# Fitting a minibinder to phosphopantetheine adenylyltransferase

This site on phosphopantetheine adenylyltransferase poses a mixed chemical problem. A strand offers backbone hydrogen bonds, a neighboring helix exposes aromatic rings, and charged residues border both.

Target sequence: MRVGLYPGTFDPVTNGHLDIIGRAVKLVDKLVIGVAINIGKGPLFSLEERVEILERETAHLKKIAEIEVRPFDSLLMHFARDVNAQMIVRGLRAVADFEYEFQMTAMNQQLDREIETVFLMADPRHQAIASRLVKEIATLGGDIGKFVPPGVAQQLLAKVGKG

Starting binder, 87 residues: DDARLEEDYRFVKQAAEVADEILGIPGSGVSWFALVLRFGPDGIAARMRLFNDDDDVLYEVRADEGDSLEDFLDRLRAIRDAVRRRQ

A model of the two together, with the target as the first chain:
């Protein structure tokens, strides 16, 4: 059974994250979506909200692979072992991001040489944008509808607009 | 060692760049790629798969642990060049 781990903060989940999840489920029997609990100075969405949104937005993919949304606060490689992951999935927004991701992969290899890292990149026309930038655009009154699902857009606008 | 790791990084980065170029070729049929890396004691093992919209593997290039990553890159370049010639 092939188990993959896709870790992130998902504050909130974006169309870019969902594109990567949609590709990853085709490479595994089970995908664990790891939601980082401790992300520094208070996330905009609570842990419970981030988990609920991920479960909602990935429900249609469960016909392809088993999906588990699971919070974690441990070292990534310890969590990967806890869920029996054979691979860690990373999305690339652009090849320019590859240096950081490669260095992180090399460091993770020092902790566990048996876990592979899978980098997924889609057609450049399906550009991903970081959650931080989506939140920034929303805070400034910009249109976020192309970057997140409609339900997420409504939730994000409520949080920054006081609704 | 560090010199080997830095050289390996450059080859793998260029392989990702070539795969990205193939995605951008009109009529290539390639819509996404997966690059799998595994760090081993004898070097990096790498596998590149290029997929169409139906998730069929159109092209695959593999370097086992200890294989030349330069050869891995050159095989991807050959795919890119062949795809360009068909256009």
């Amino acid at each position: 059974m092939r188990v993959g781990l896709y870790p992130g903060t998902f504050d909130p989940v974006t169309n870019g994250h969902l594109d990567i999840i949609g590709r990853a489920v085709k490479l595994v029997d089970k995908l664990v979506i790891g939601v980082a609990i401790n992300i520094g100075k208070g996330p905009l969405f609570s842990l419970e909200e981030r988990v609920e949104i991920l479960e909602r937005e990935t429900a249609h993919l469960k016909k392809i692979a088993e999906i588990e949304v699971r919070p974690f606060d441990s070292l990534l490689m310890h969590f990967a072992r806890d869920v029996n992951a054979q691979m860690i999935v990373r999305g690339l927004r652009a090849v320019a991001d590859f240096e950081y991701e490669f260095q992180m992969t090399a460091m993770n290899q020092q902790l566990d040489r048996e876990i592979e890292t899978v980098f997924l990149m889609a057609d450049p026309r399906h550009q991903a944008i970081a959650s931080r930038l989506v939140k920034e655009i929303a805070t400034l009154g910009g249109d976020i509808g192309k970057f997140v699902p409609p339900g997420v857009a409504q939730q994000l606008l409520a949080k920054v607009g006081k609704g | 060692d560090d010199a080997r790791l830095e050289e390996d990084y450059r080859f793998v980065k260029q392989a990702a760049e070539v795969a990205d170029e193939i995605l951008g070729i009109p009529g290539s049929g390639v819509s996404w790629f997966a690059l799998v890396l595994r760090f081993g004691p004898d070097g990096i093992a790498a596998r590149m798969r290029l997929f169409n919209d139906d998730d069929d593997v159109l092209y695959e290039v593999r370097a086992d642990e200890g294989d030349s990553l330069e050869d891995f890159l050159d095989r991807l370049r050959a795919i890119r060049d062949a795809v360009r010639r068909r256009q």

The binder's first strand pairs with target T117, F119 and M121, while its first helix lies across target V95, F98 and F102. All structures and outcomes here are computed rather than measured, and real binding may differ. Each step makes swaps in the baseline, the best design so far.

## The first strand and the helix beside it

Step 1. Carrying L35F and F39P, the modelled complex appears less stable than the baseline. Binder F35 keeps leucine's contacts with target F98 and F119. Binder F39 lies against target F102, T105, A106 and Q109, whereas proline reaches only Q109. That lost coverage is a plausible cost, though neither swap is tested alone.

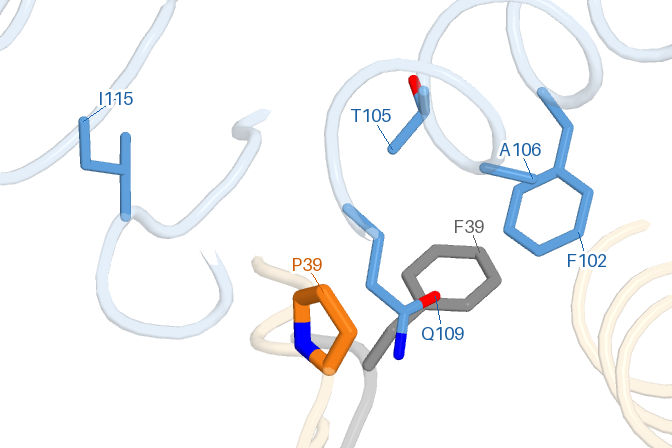
Binder F39P near target F102, T105, A106 and Q109, with the old side chain gray, the new one orange and target residues blue. Dashes in these pictures mark polar contacts in a single prediction; the description keeps to bonds found in a majority of the models.

Step 2. Y9I, L23Y, W32Y and F39M on the binder: predicted binding is down against the baseline. Binder I9 trades target F98 for Q103, and binder M39 loses target T105. Binder Y32 keeps tryptophan's partners. New hydrogen bonds to target D123 and Q109 apparently fail to offset the reduced packing.

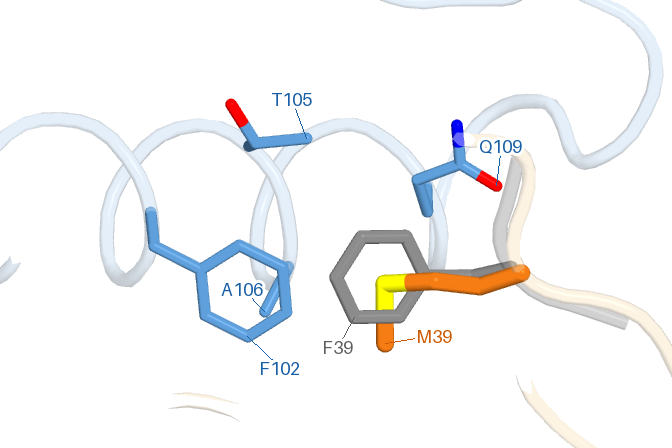
Binder F39M beside target F102, T105, A106 and Q109.

Step 3. After K13F, W32D, A34V and L37M, the binder is expected to show a large loss in affinity. In the baseline, binder K13 touches target F98, binder W32 meets target R23 and A122, and binder L37 rests on target F102 and F119. The variant cannot be placed reliably, so the cause stays unresolved.

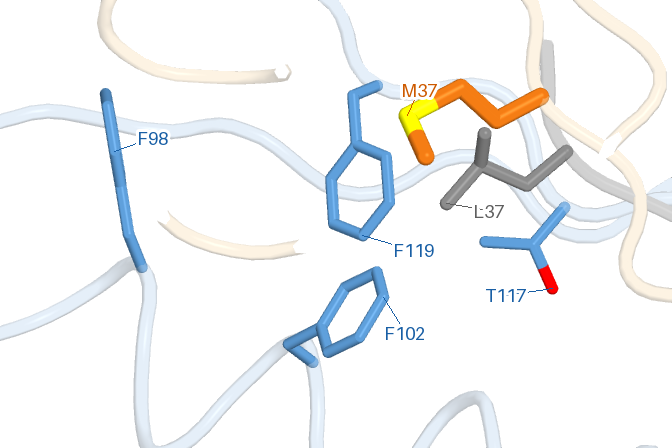
Binder L37M with target F98, F102, T117 and F119.

Step 4. With V36N, the binder is predicted to rank far above the baseline. Like valine, asparagine sits on the first strand against target E116 and V118, but it also hydrogen-bonds to E116. Binder F51 gains contact with target L27. A neutral polar group probably suits the neighboring carboxylate better than valine's methyl groups do. V36N is carried forward.

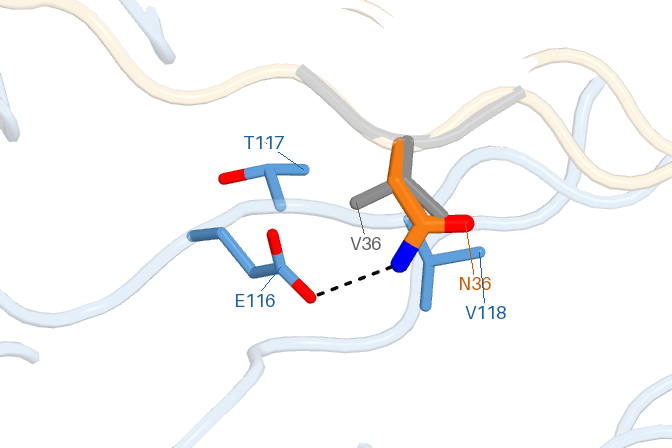
Binder V36N beside target E116, T117 and V118.

Step 5. According to the structural model, Y9Q with F39M leaves binding essentially unaffected. Binder Q9 gives up target F98 and E99 but keeps F102 and hydrogen-bonds to Q103, while binder K13 forms a salt bridge with target E99. Binder M39 retains all of phenylalanine's partners. Gains and losses may cancel, and the baseline stays.

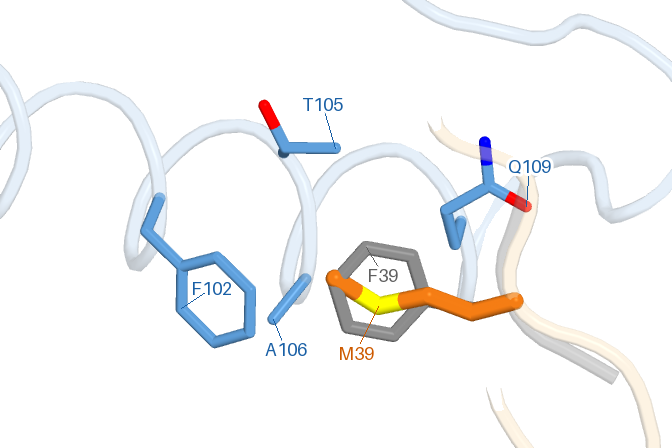
Binder F39M with target F102, T105, A106 and Q109.

Step 6. The V12E and R49G variant is expected to bind far less tightly than the baseline. No dependable complex emerges. Binder V12 faces target F98, where glutamate would put a charge against a nonpolar ring. Binder R49 only grazes target L27, but glycine could loosen the binder's second strand. Either swap might be responsible.

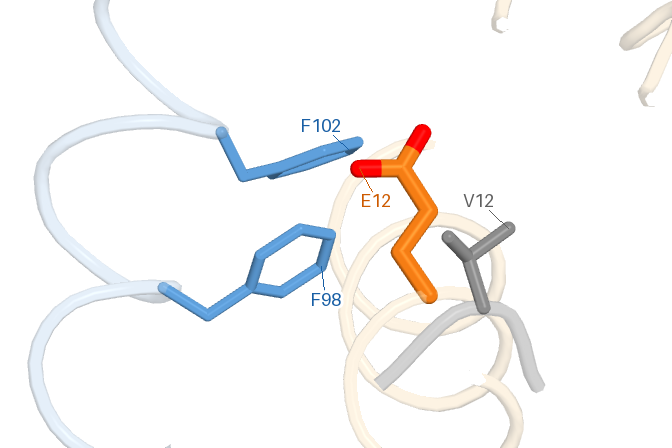
Binder V12E near target F98 and F102.

Step 7. Carrying F39L, the modelled complex appears about as stable as the baseline. Leucine loses target T105 but still touches F102, A106 and Q109, and the backbone hydrogen bond to Q109 survives. This end of the binder strand seems not to need an aromatic ring. The baseline keeps F39.

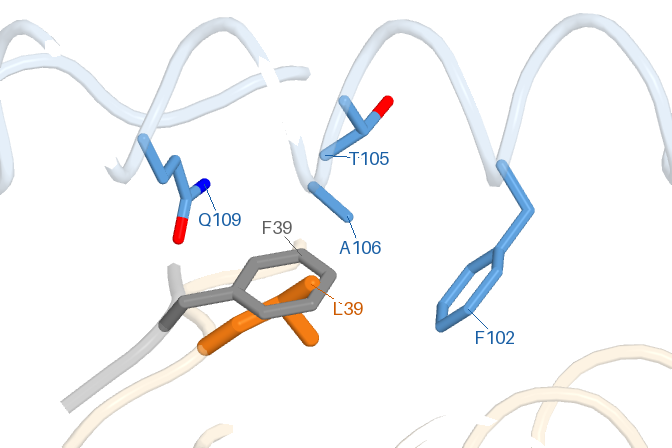
Binder F39L against target F102, T105, A106 and Q109.

Step 8. D20V and N36E on the binder: computed binding is down. Binder V20 keeps target V95 and adds M121. Binder E36 loses asparagine's hydrogen bond and brings a negative charge close to target E116. Repulsion between the carboxylates is the likelier explanation, although the swaps are not separated.

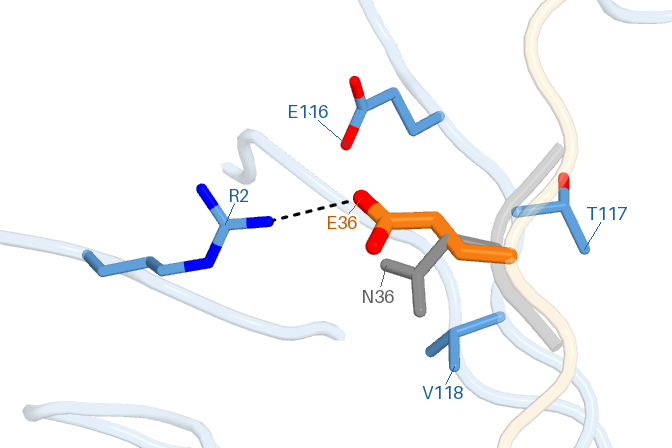
Binder N36E near target E116, T117 and V118.

Step 9. After K13Q, A16E, L35A and L37Y, a large loss in affinity is predicted. The variant's position on the target is uncertain. In the baseline, binder K13 and L35 touch target F98, binder A16 meets target V95, and binder L37 covers target F102 and F119. Adding charge, removing bulk or crowding this nonpolar patch could each disrupt it.

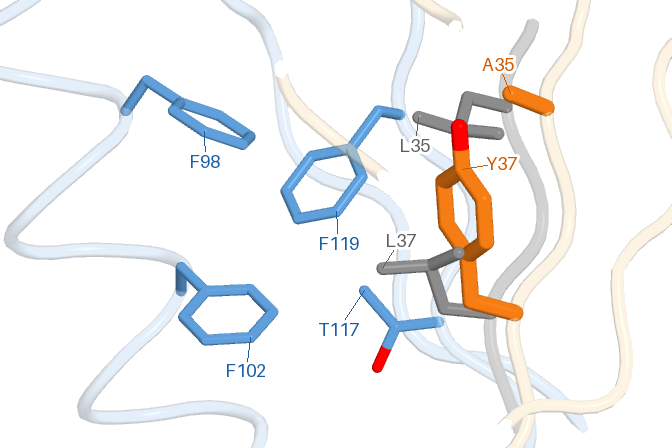
Binder L37Y and L35A with target F98, F102, T117 and F119.

## Around target M121 and A122

Step 10. With L23M and F33L, the binder is predicted to rank above the baseline. Binder L23, on the first helix, only brushes the target, whereas methionine settles against target M121 and A122. Binder L33 preserves phenylalanine's packing and backbone hydrogen bond with target M121. The flexible methionine and smaller leucine may fit better together, and both are carried forward.

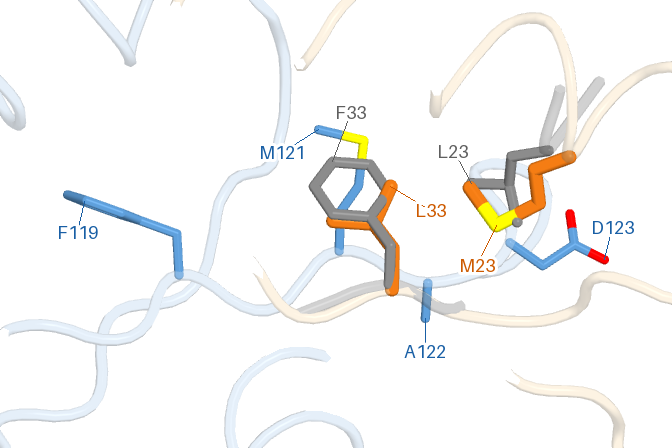
Binder F33L and L23M near target F119, M121, A122 and D123.

Step 11. According to the structural model, W32M with R49V sharply decreases binding. Binder W32 spans target R23, L27 and A122, but methionine misses L27. Binder V49 loses arginine's faint contact with that same residue, and binder N36 stops packing against target E116. Uncovering target L27 may contribute, though these modest changes do not fully explain so large a drop.

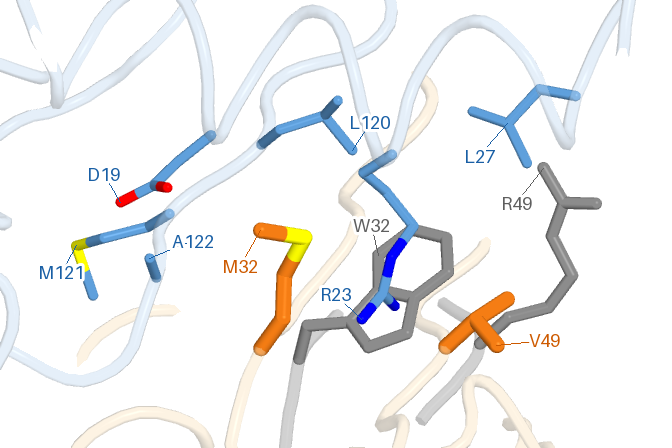
Binder W32M and R49V near target R23, L27 and A122.

## The face around target F98 and F102

Step 12. The Y9Q and N36S variant is expected to bind about as well as the baseline, which is retained. Binder Q9 touches only target F102, and binder K13 again pairs with target E99. Binder S36 loses the hydrogen bond to target E116. Being small, neutral and polar may therefore matter more there than making that particular bond.

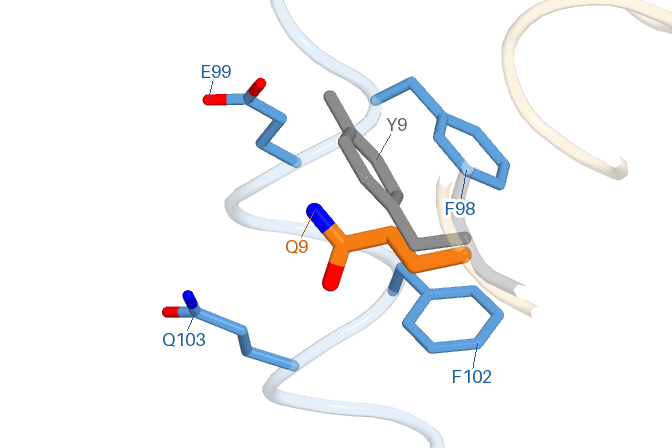
Binder Y9Q beside target F98, E99, F102 and Q103.

Step 13. Carrying Y9L, A16L, G24Q and D42G, the modelled complex appears more stable than the baseline. Binder A16 has no consistent partner in that baseline, but leucine reaches target L92, V95, F98 and M121. Binder L9 keeps tyrosine's contacts, while Q24 and G42 make no lasting ones. Binder L35 and L37 gain packing with target F119 and F98, respectively. Filling nonpolar space probably helps, but no swap is isolated. All four are carried forward.

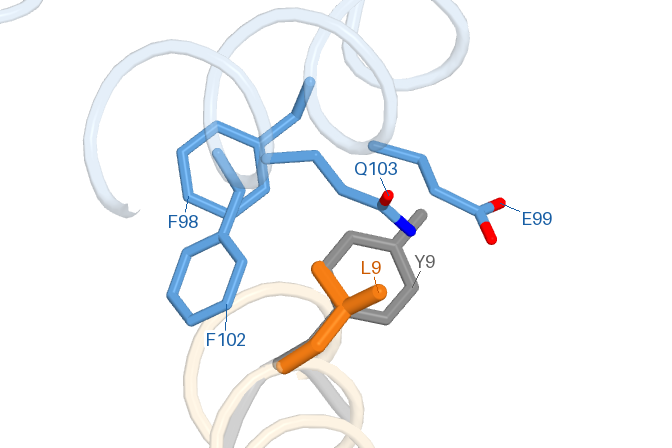
Binder Y9L against target F98, E99, F102 and Q103.

Step 14. L16H and L33E on the binder: predicted binding is far down against the baseline. Both leucines lie against target M121, one from the helix and one from the strand. Burying histidine and glutamate there would likely cost them favorable contact with water. No trustworthy bound structure is available to confirm this.

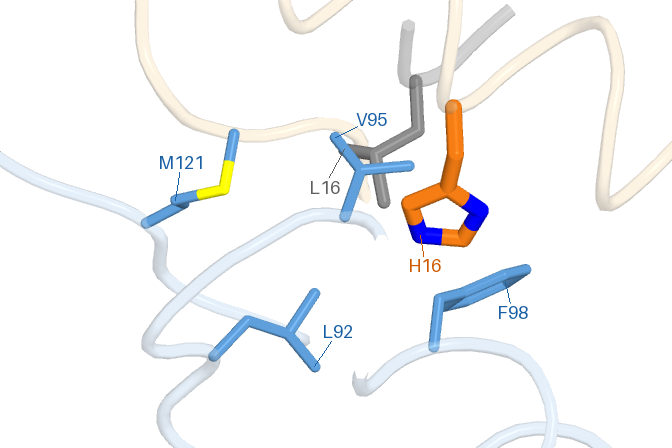
Binder L16H, with the variant overlaid on the earlier design's pose, near target L92, V95, F98 and M121.

Step 15. After L5Y and F39W, the binder is expected to roughly match the baseline in affinity. Binder Y5 meets target F102 and A106 just as leucine does. Binder W39 keeps phenylalanine's packing partners but loses a backbone hydrogen bond to target R113. The larger side chains reach nothing new, and neither is kept.

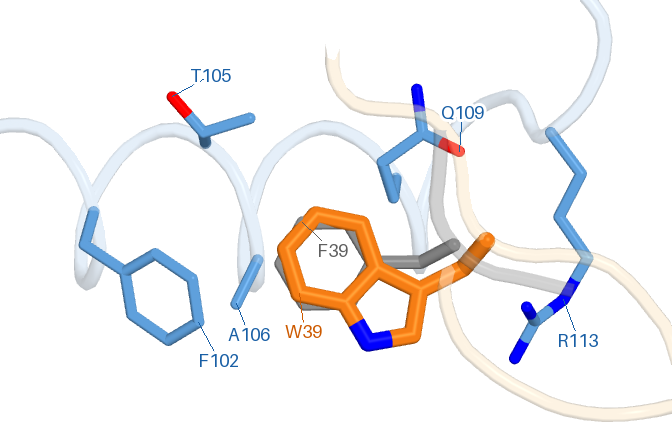
Binder F39W near target F102, T105, A106, Q109 and R113.

## The paired strands and the rim

Step 16. With D8A, S31N, L35K and D55N, the binder is predicted to rank far below the baseline. Binder N31 and K35 preserve the backbone pairing, but lysine loses packing with target F119 and brings charge beside F98. Binder N55 gives up aspartate's salt bridge to target K26, and binder A8 loses a marginal touch on target F102. The charge changes at binder positions 35 and 55 are both plausible causes.

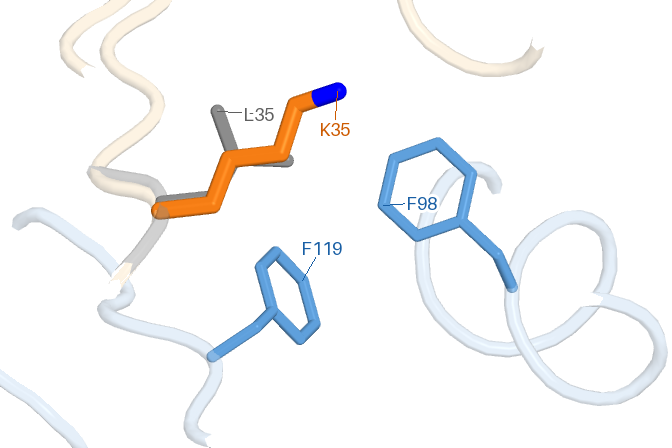
Binder L35K beside target F98 and F119.

Step 17. According to the structural model, D8N leaves binding about the same. Aspartate and asparagine both just skim target F102 from the binder's first helix, so charge here seems to matter little. The baseline keeps D8.

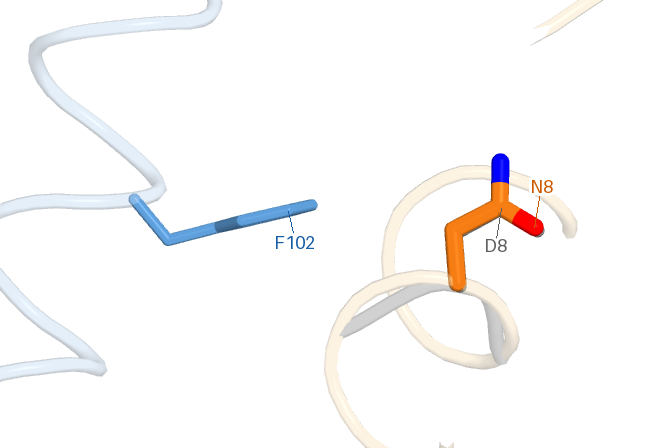
Binder D8N near target F102.

Step 18. The G40P variant is expected to bind about as well as the baseline. Glycine and proline alike make only glancing contact with target R113. This binder loop apparently tolerates the stiffer residue without benefit, and G40 stays.

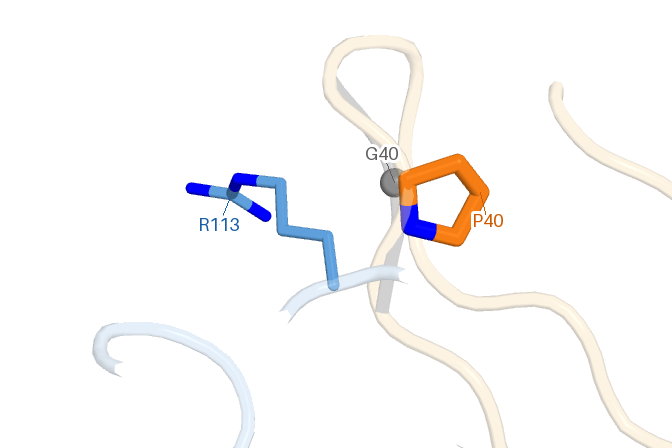
Binder G40P near target R113.

## The whole interface

The best design comes from step 13 and carries Y9L, A16L, L23M, G24Q, F33L, V36N and D42G. It is predicted to bind far better than the starting binder, with a confidently modelled interface.

Final sequence: DDARLEEDLRFVKQALEVADEIMQIPGSGVSWLALNLRFGPGGIAARMRLFNDDDDVLYEVRADEGDSLEDFLDRLRAIRDAVRRRQ

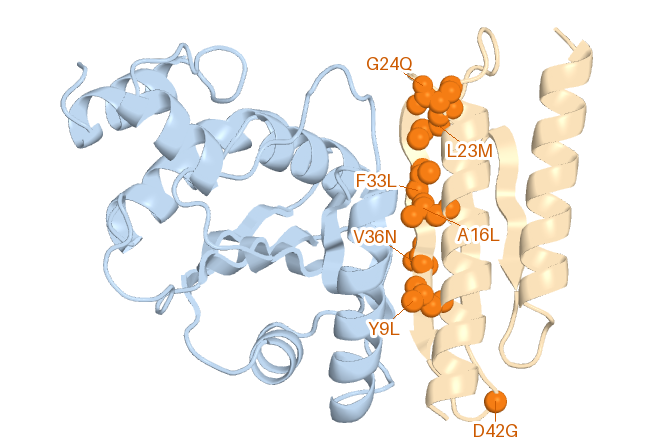
The final complex, with the target pale blue, the binder pale orange and side chains that differ from the start as orange spheres.

The predictions favor a binder strand whose positions 31, 33, 35 and 37 pair with the backbone of target D123, M121, F119 and T117. Beside it they favor a continuous nonpolar surface: binder L9, V12, L16, L35 and L37 around target F98, and binder M23 and L33 against target M121. Binder position 36 does best with a small neutral polar residue next to target E116, either asparagine or apparently serine. Binder position 39 accepts phenylalanine, leucine, methionine or tryptophan against the target helix.

Combined swaps suggest, less firmly, keeping binder W32 and R49 near target L27, and the binder D55 salt bridge to target K26. On the same evidence, the predictions disfavor proline at binder position 39, a negative charge at 36, and polar or charged replacements for the nonpolar side chains at 12, 16, 33 and 35.